Q: The target is a bacterial stress-response A/B barrel domain-containing protein: MAKRIILYNLAEHMTDEAFKEYVTSEKGPLINRLPGVKKYELVKITGAMGGKSPYNYAGIVHLSNAEEFDQKATKTKEYQDFLKKFMPMAKDMIMLSGEEIF

The starting nanobody, numbered sequentially, is: QVQLVESGGGLVQAGGSLRLSCAASGFTLGDYLTAWFRRAPGKEREFVAAIMPENDDTFYTDSVKGRFTISRDHAKNTVSLQMNSLRPEDTAVYYCAAFRLSFGPKPGERPFYWGQGTRVTVSA

Predicted structure:
């Protein structure tokens, strides 16, 4: 099962509380209903071995159909409107693609 | 050679203008969400502006709205950032990045590319 992993920090104008409200009310439900998405999880990173984590958030999108997501979901107005809202809220973003191996 | 290269940085006085260019070779930039990020001295990289693939819809961080304009030239395979009414706080290294919204890249293309950056200095 394919995974999309997004590691990031919040931009200076965003608080953790405001972001949690946005994800709970808007981002989370939106991503969970996109074509090819099985489940969206968001983790607030609370620590790292040997120091502070360089990232405070990890988003994990579990894809039941990666091709459907890539060819349909990413082209919807709904997804593009989400990007326009989310990208200014984040910094240090790294987007990773992976596959479940266990 | 497959790469993404920024140009057009320089020194400008406050209130002035600069136009940055981001040129792709070896892949079609119009297939990518193309964005500008900047890193000010002592700060982390932050989002500035982006242009969508296909429909060329644009969006900006609040601090540059009304002053900066991102645009695409499909024939030249470039994206530009027109920066007007520049302020000292716009001083940064500006990076162009291209992201394919699907993570399944075409043969010979990557899901994302980053440029090396171009320096913009805005003097008071």
């Amino acid at each position: 099962m394919a995974k999309r992993i997004i590691l990031y920090n919040l931009a200076e104008h965003m608080t953790d509380e405001a972001f949690k409200e946005y994800v709970t009310s808007e981002k989370g439900p939106l991503i969970n209903r996109l074509p090819g998405v099985k489940k969206y999880e968001l983790v607030k990173i609370t620590g790292a071995m040997g120091g502070k984590s360089p990232y405070n958030y990890a988003g994990i999108v579990h894809l039941s159909n990666a091709e459907e997501f890539d060819q349909k979901a990413t082209k919807t107005k709904e997804y593009q409107d989400f990007l326009k809202k989310f990208m200014p809220m984040a910094k240090d973003m790294i987007m990773l693609s992976g596959e479940e191996i266990f | 050679q497959v790469q993404l290269v920024e140009s057009g940085g320089g020194l400008v006085q406050a209130g002035g203008s600069l136009r940055l260019s981001c040129a792709a070779s070896g892949f079609t930039l119009g297939d990518y969400l193309t964005a500008w990020f900047r890193r000010a001295p002592g700060k982390e990289r932050e989002f500035v502006a982006a242009i969508m693939p296909e429909n060329d819809d644009t969006f900006y961080t609040d601090s540059v709205k009304g002053r900066f304009t991102i645009s695409r030239d499909h024939a030249k395979n470039t994206v530009s950032l027109q920066m007007n009414s520049l302020r000292p706080e716009d001083t940064a290294v500006y990076y162009c990045a291209a992201f394919r919204l699907s993570f399944g890249p075409k043969p010979g293309e990557r899901p994302f590319y980053w440029g090396q950056g171009t320096r913009v200095t805005v003097s008071a």

A: All structures and binding outcomes here are predictions, with no experiment behind them.

Q: How does F59Y, in the nanobody's CDR2, change binding?

A: It erodes predicted binding. F59 rests against the target's helical residues L83, K84 and M87. Tyrosine adds only a hydroxyl, which may be hard to accommodate there, but the mutant cannot be placed reliably. The starting design remains the baseline.

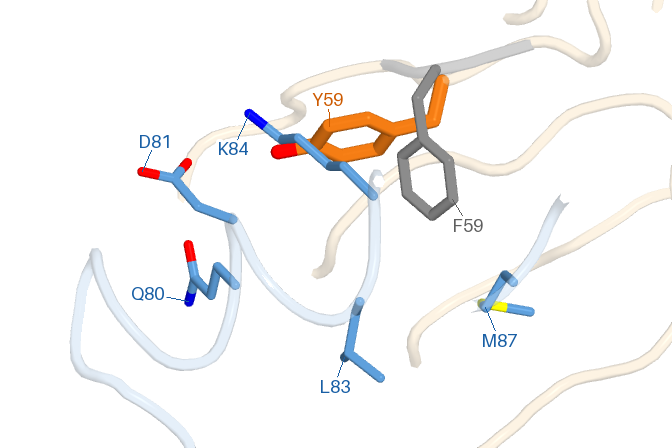
F59Y laid onto the earlier pose near target Q80, L83, K84 and M87, with the old side chain gray, the new one orange and target residues blue. Each close-up shows one of several predicted models, with close polar atoms joined by dashes; the text goes by what most predictions agree on, which may be fewer bonds.

Q: Is L33F/L101Y a stronger or weaker binder than the baseline?

A: Weaker, by prediction. L33 in CDR1 touches target M87, while L101 in CDR3 meets target T74 and L83. Aromatic rings may crowd these spots, but no dependable pose emerges, and neither replacement can be blamed alone.

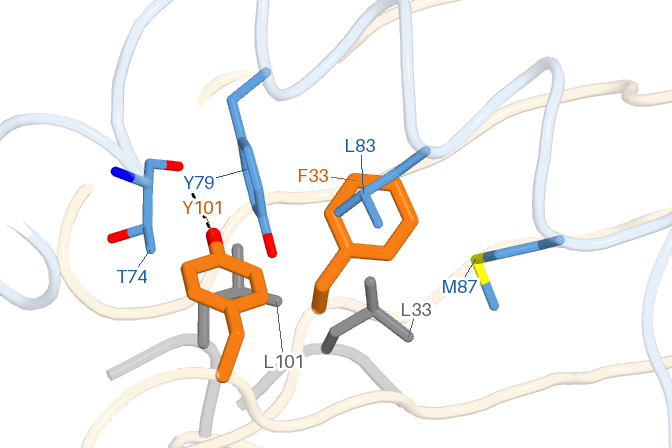
L33F/L101Y with target T74, Y79, L83 and M87.

Q: Is binding impaired by F103E, in CDR3?

A: No, it is predicted to be preserved, and the baseline stays. Glutamate gives up the ring's contact with target M95 but still lies against R4 and S97, keeps the backbone hydrogen bond to D70 and adds a hydrogen bond to S97. Binder F99 also gains target M87, so gains may offset the loss.

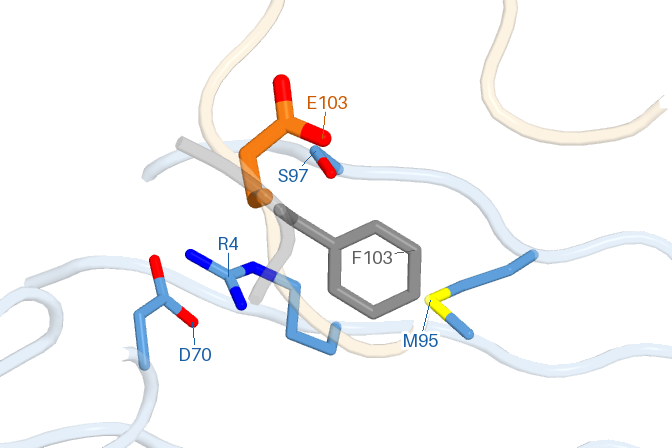
F103E with target R4, D70, M95 and S97.

Q: Would you label E54G/D57P beneficial, detrimental or neutral?

A: Strongly detrimental, as modelled. These CDR2 acids form salt bridges, E54 with target K75 and D57 with target K84. The mutant removes both charges and has no trustworthy pose. Flexible glycine and rigid proline could also reshape the loop, and their effects cannot be separated.

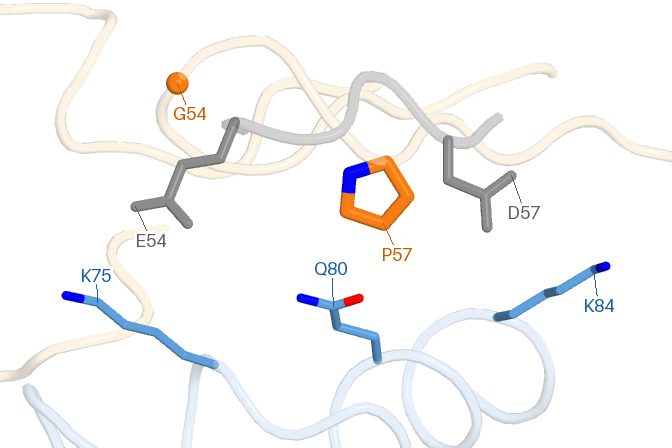
E54G/D57P with target K75, Q80 and K84.

Q: How does binding shift, if at all, with F59L?

A: Predicted binding shifts downward. Leucine is still hydrophobic, but it may not cover target L83, K84 and M87 as the flat ring does. Its own contacts are too uncertain to describe.

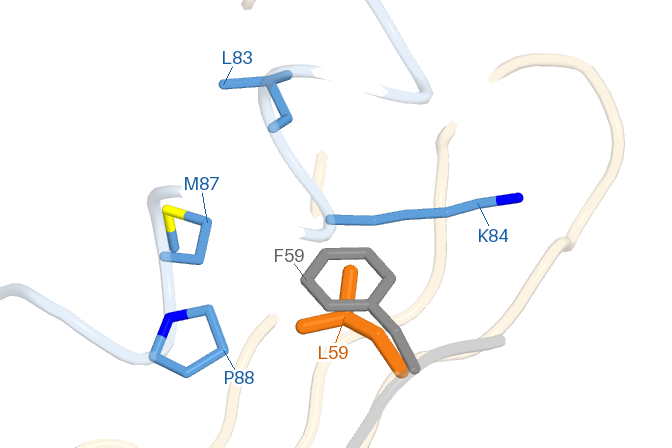
F59L with target L83, K84, M87 and P88.

Q: Does M52F, in CDR2, compromise recognition of the target?

A: No, computed recognition improves. Methionine touches target Q80 and L83; phenylalanine keeps those contacts and also reaches K84. A broad, rigid ring probably fits this helix face better than a flexible chain. This mutant becomes the baseline.

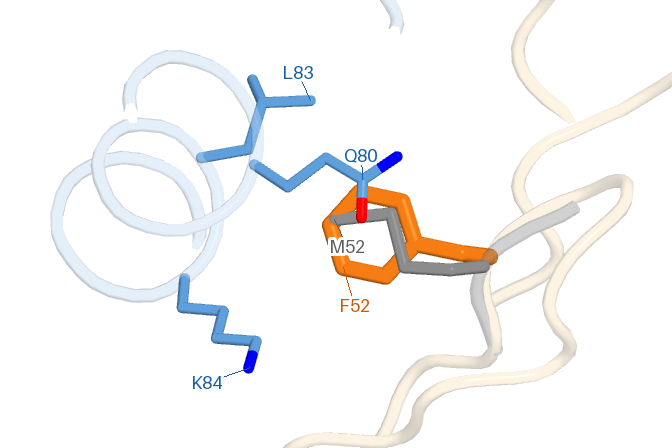
M52F with target Q80, L83 and K84.

Q: With F52 in place, what does F59Y do to binding?

A: It sharply erodes predicted binding, again leaving no reliable pose. Binder F52 and F59 now share target L83 and K84, which might leave less room for a hydroxyl that needs water or a bonding partner.

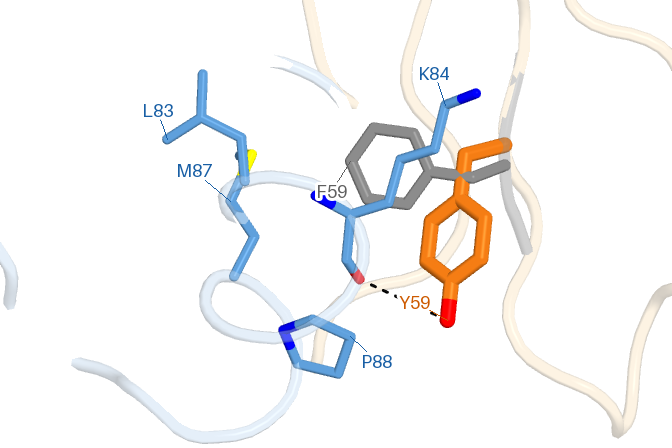
F59Y with target L83, K84, M87 and P88.

Q: Is the F52H mutant stronger or weaker than the baseline?

A: It is expected to be weaker. The smaller, polar ring touches and hydrogen-bonds to target Q80 but lets go of L83 and K84. The pose shifts: binder L33 loses target M87, and framework F47 trades target M87 and P88 for K84. New contacts from binder F37 to target P88 and binder E44 to target H13 apparently do not compensate.

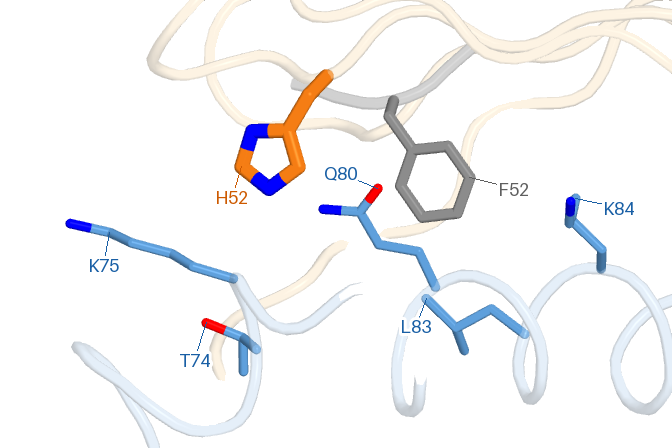
F52H with target T74, K75, Q80, L83 and K84.

Q: Does E54D impair binding?

A: No, modelled binding is about the same. Aspartate is shorter but keeps the salt bridge to target K75, suggesting that either acid can reach. The baseline retains E54.

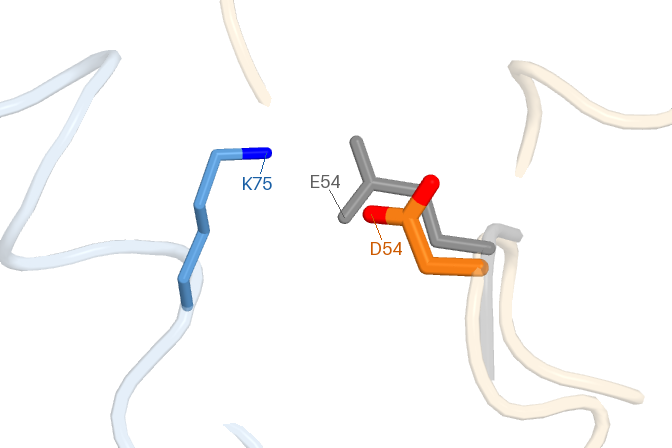
E54D with target K75.

Q: Which label fits F112W, in CDR3: beneficial, detrimental or neutral?

A: Neutral, by prediction. Phenylalanine sits against I94 on a target strand, whereas tryptophan only grazes the neighbouring M95. The larger ring seems to add no useful packing, and F112 stays.

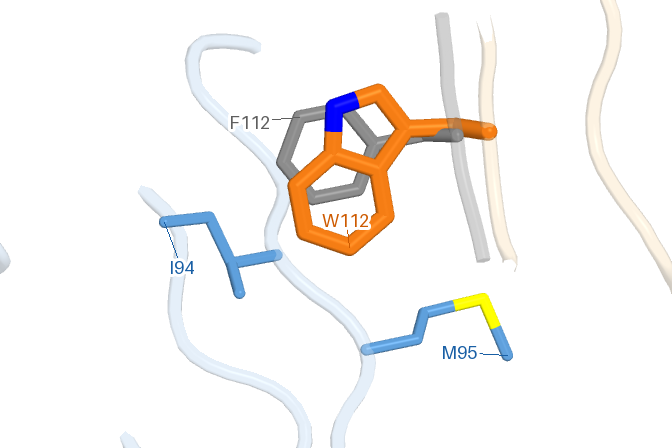
F112W with target I94 and M95.

Q: Which way, if any, does F59W move binding?

A: Far downward, as computed. Tryptophan remains aromatic, but its fused rings may be too large for phenylalanine's place against target L83, K84 and M87. No convincing pose is available to confirm that.

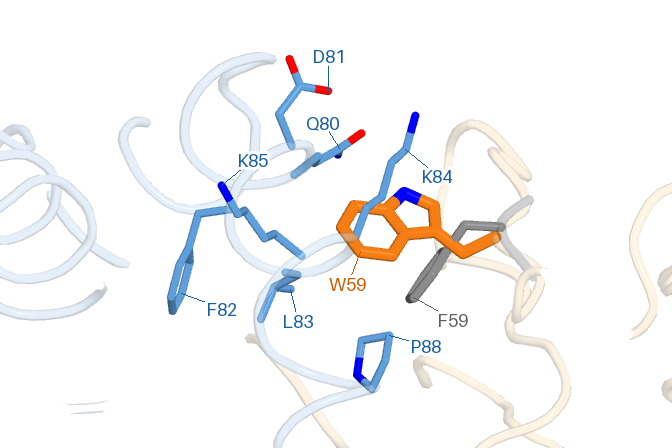
F59W laid onto the earlier pose, with target Q80 through K85 and P88.

Q: Is recognition compromised by F59I?

A: Yes, predicted recognition suffers. Isoleucine keeps contact with target K84 but loses L83 and M87. Its branched shape seems unable to span the hydrophobic patch under the phenyl ring.

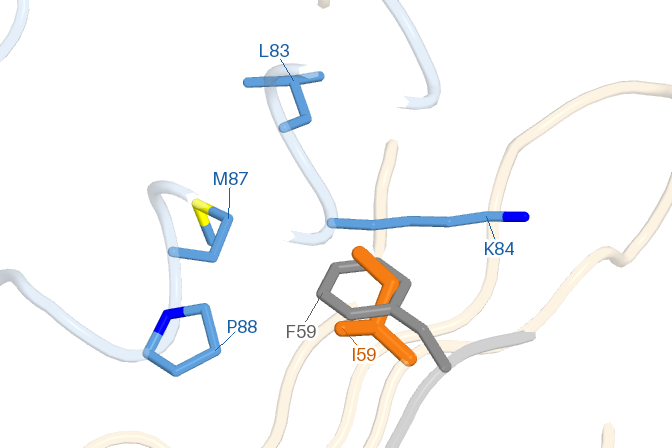
F59I with target L83, K84, M87 and P88.

Q: Briefly, how does N55Q/F99W change binding?

A: It greatly erodes modelled binding. In the baseline, N55 in CDR2 hydrogen-bonds to target Q80, and F99 in CDR3 leans on target M87. A longer amide could misalign that bond, and a bigger ring could crowd the interface. With no credible pose and neither replacement tested alone, the cause stays open.

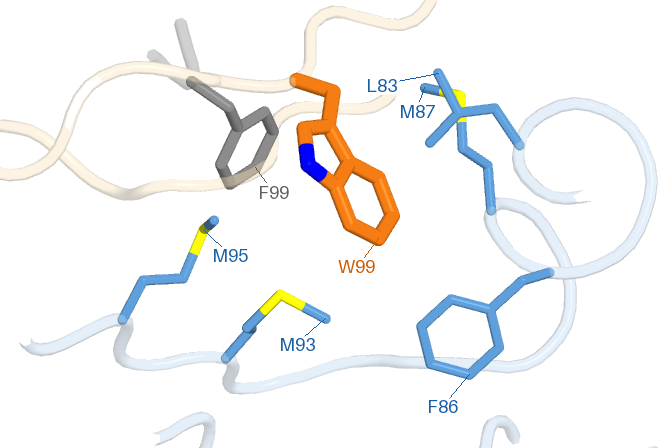
F99W with target L83, F86, M87, M93 and M95.

Q: Does L33V make a stronger or weaker binder?

A: A weaker one, by prediction. Leucine reaches target M87, but the shorter valine makes no lasting target contact. Binder F59 also loses target L83 and M87 while picking up P88, and binder F103 loses target R4. Backbone hydrogen bonds appear from binder L101 to target Y79 and binder S102 to target R4, but seemingly cannot replace the lost packing.

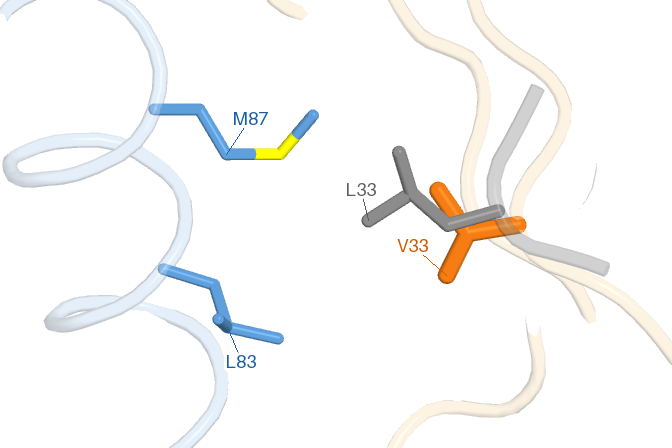
L33V with target L83 and M87.

Q: Is binding impaired by S102G, in CDR3?

A: Not at all; predicted binding is enhanced. Serine rests against target D70, whereas glycine makes a backbone hydrogen bond to target R4. Glycine's flexibility may let the loop settle against that strand, even though binder F103 loses its packing with target R4 and S97. S102G joins M52F in the baseline.

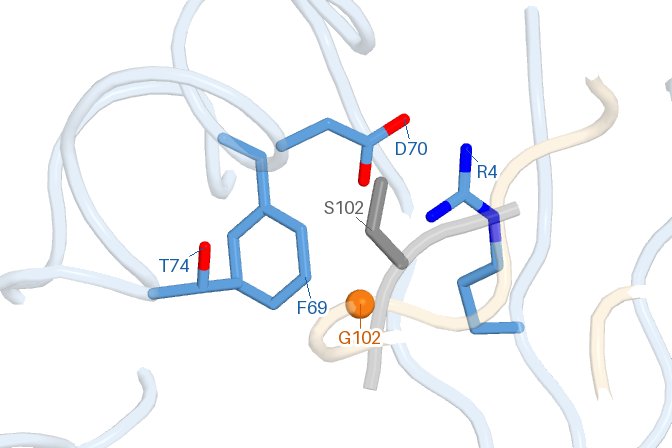
S102G with target R4, F69, D70 and T74.

Q: Is G102K/G104T beneficial, detrimental or neutral?

A: Highly beneficial, as modelled, and it becomes the baseline. K102 keeps the backbone bond to target R4 and lies against D70, despite the like charge of target K75 nearby. G104 only brushes target R4 and D70, while T104 hydrogen-bonds to D70 through both backbone and side chain.

Elsewhere, binder F37 gains target M87, and binder F99 gains target M87 and M93. Binder E44 is no longer near the like charge of target D92, though binder K43 loses a salt bridge to target E12 and binder F103 loses target M95. Firmer anchoring around D70 is a plausible explanation, but the credit belongs to the pair.

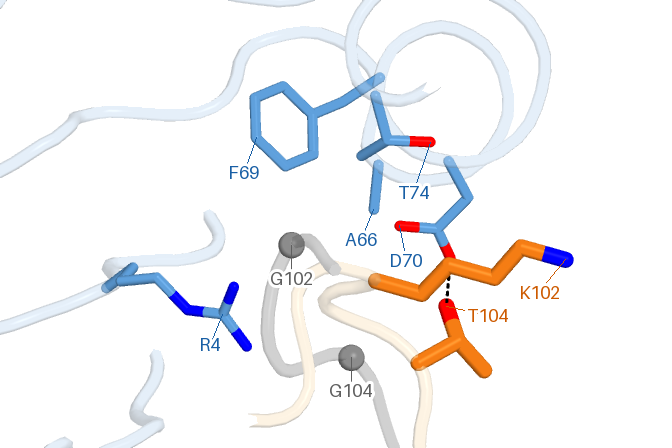
G102K/G104T with target R4, A66, F69, D70 and T74.

Q: Which design ranks best overall?

A: M52F/S102K/G104T, which has a confidently modelled interface and is predicted to bind far better than the start: QVQLVESGGGLVQAGGSLRLSCAASGFTLGDYLTAWFRRAPGKEREFVAAIFPENDDTFYTDSVKGRFTISRDHAKNTVSLQMNSLRPEDTAVYYCAAFRLKFTPKPGERPFYWGQGTRVTVSA

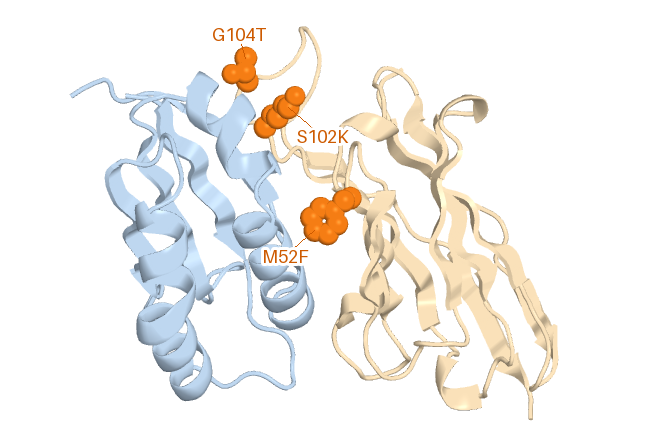
The whole final complex, with the target pale blue, the binder pale orange and side chains that differ from the start as orange spheres.

Q: What does this target want from a binder?

A: The predictions favor closely fitted hydrophobic side chains over target L83, K84 and M87. That means phenylalanine at binder positions 52 and 59 and leucine at 33, supported by F37, F47, F99 and L101. Around this patch, binder N55 bonds to target Q80, while binder D57, E44 and R45 pair with target K84, K91 and D92, respectively.

In CDR3, they favor backbone hydrogen bonds from positions 100 to 102 to target R4, with K102 and T104 together engaging target D70. In the designs where they are tried, binder D54, E103 and W112 are tolerated without predicted gain.

They disfavor tyrosine, tryptophan, leucine or isoleucine at binder position 59, histidine at 52 and valine at 33. L33F/L101Y, E54G/D57P and N55Q/F99W are also best avoided, though each is judged only as a pair.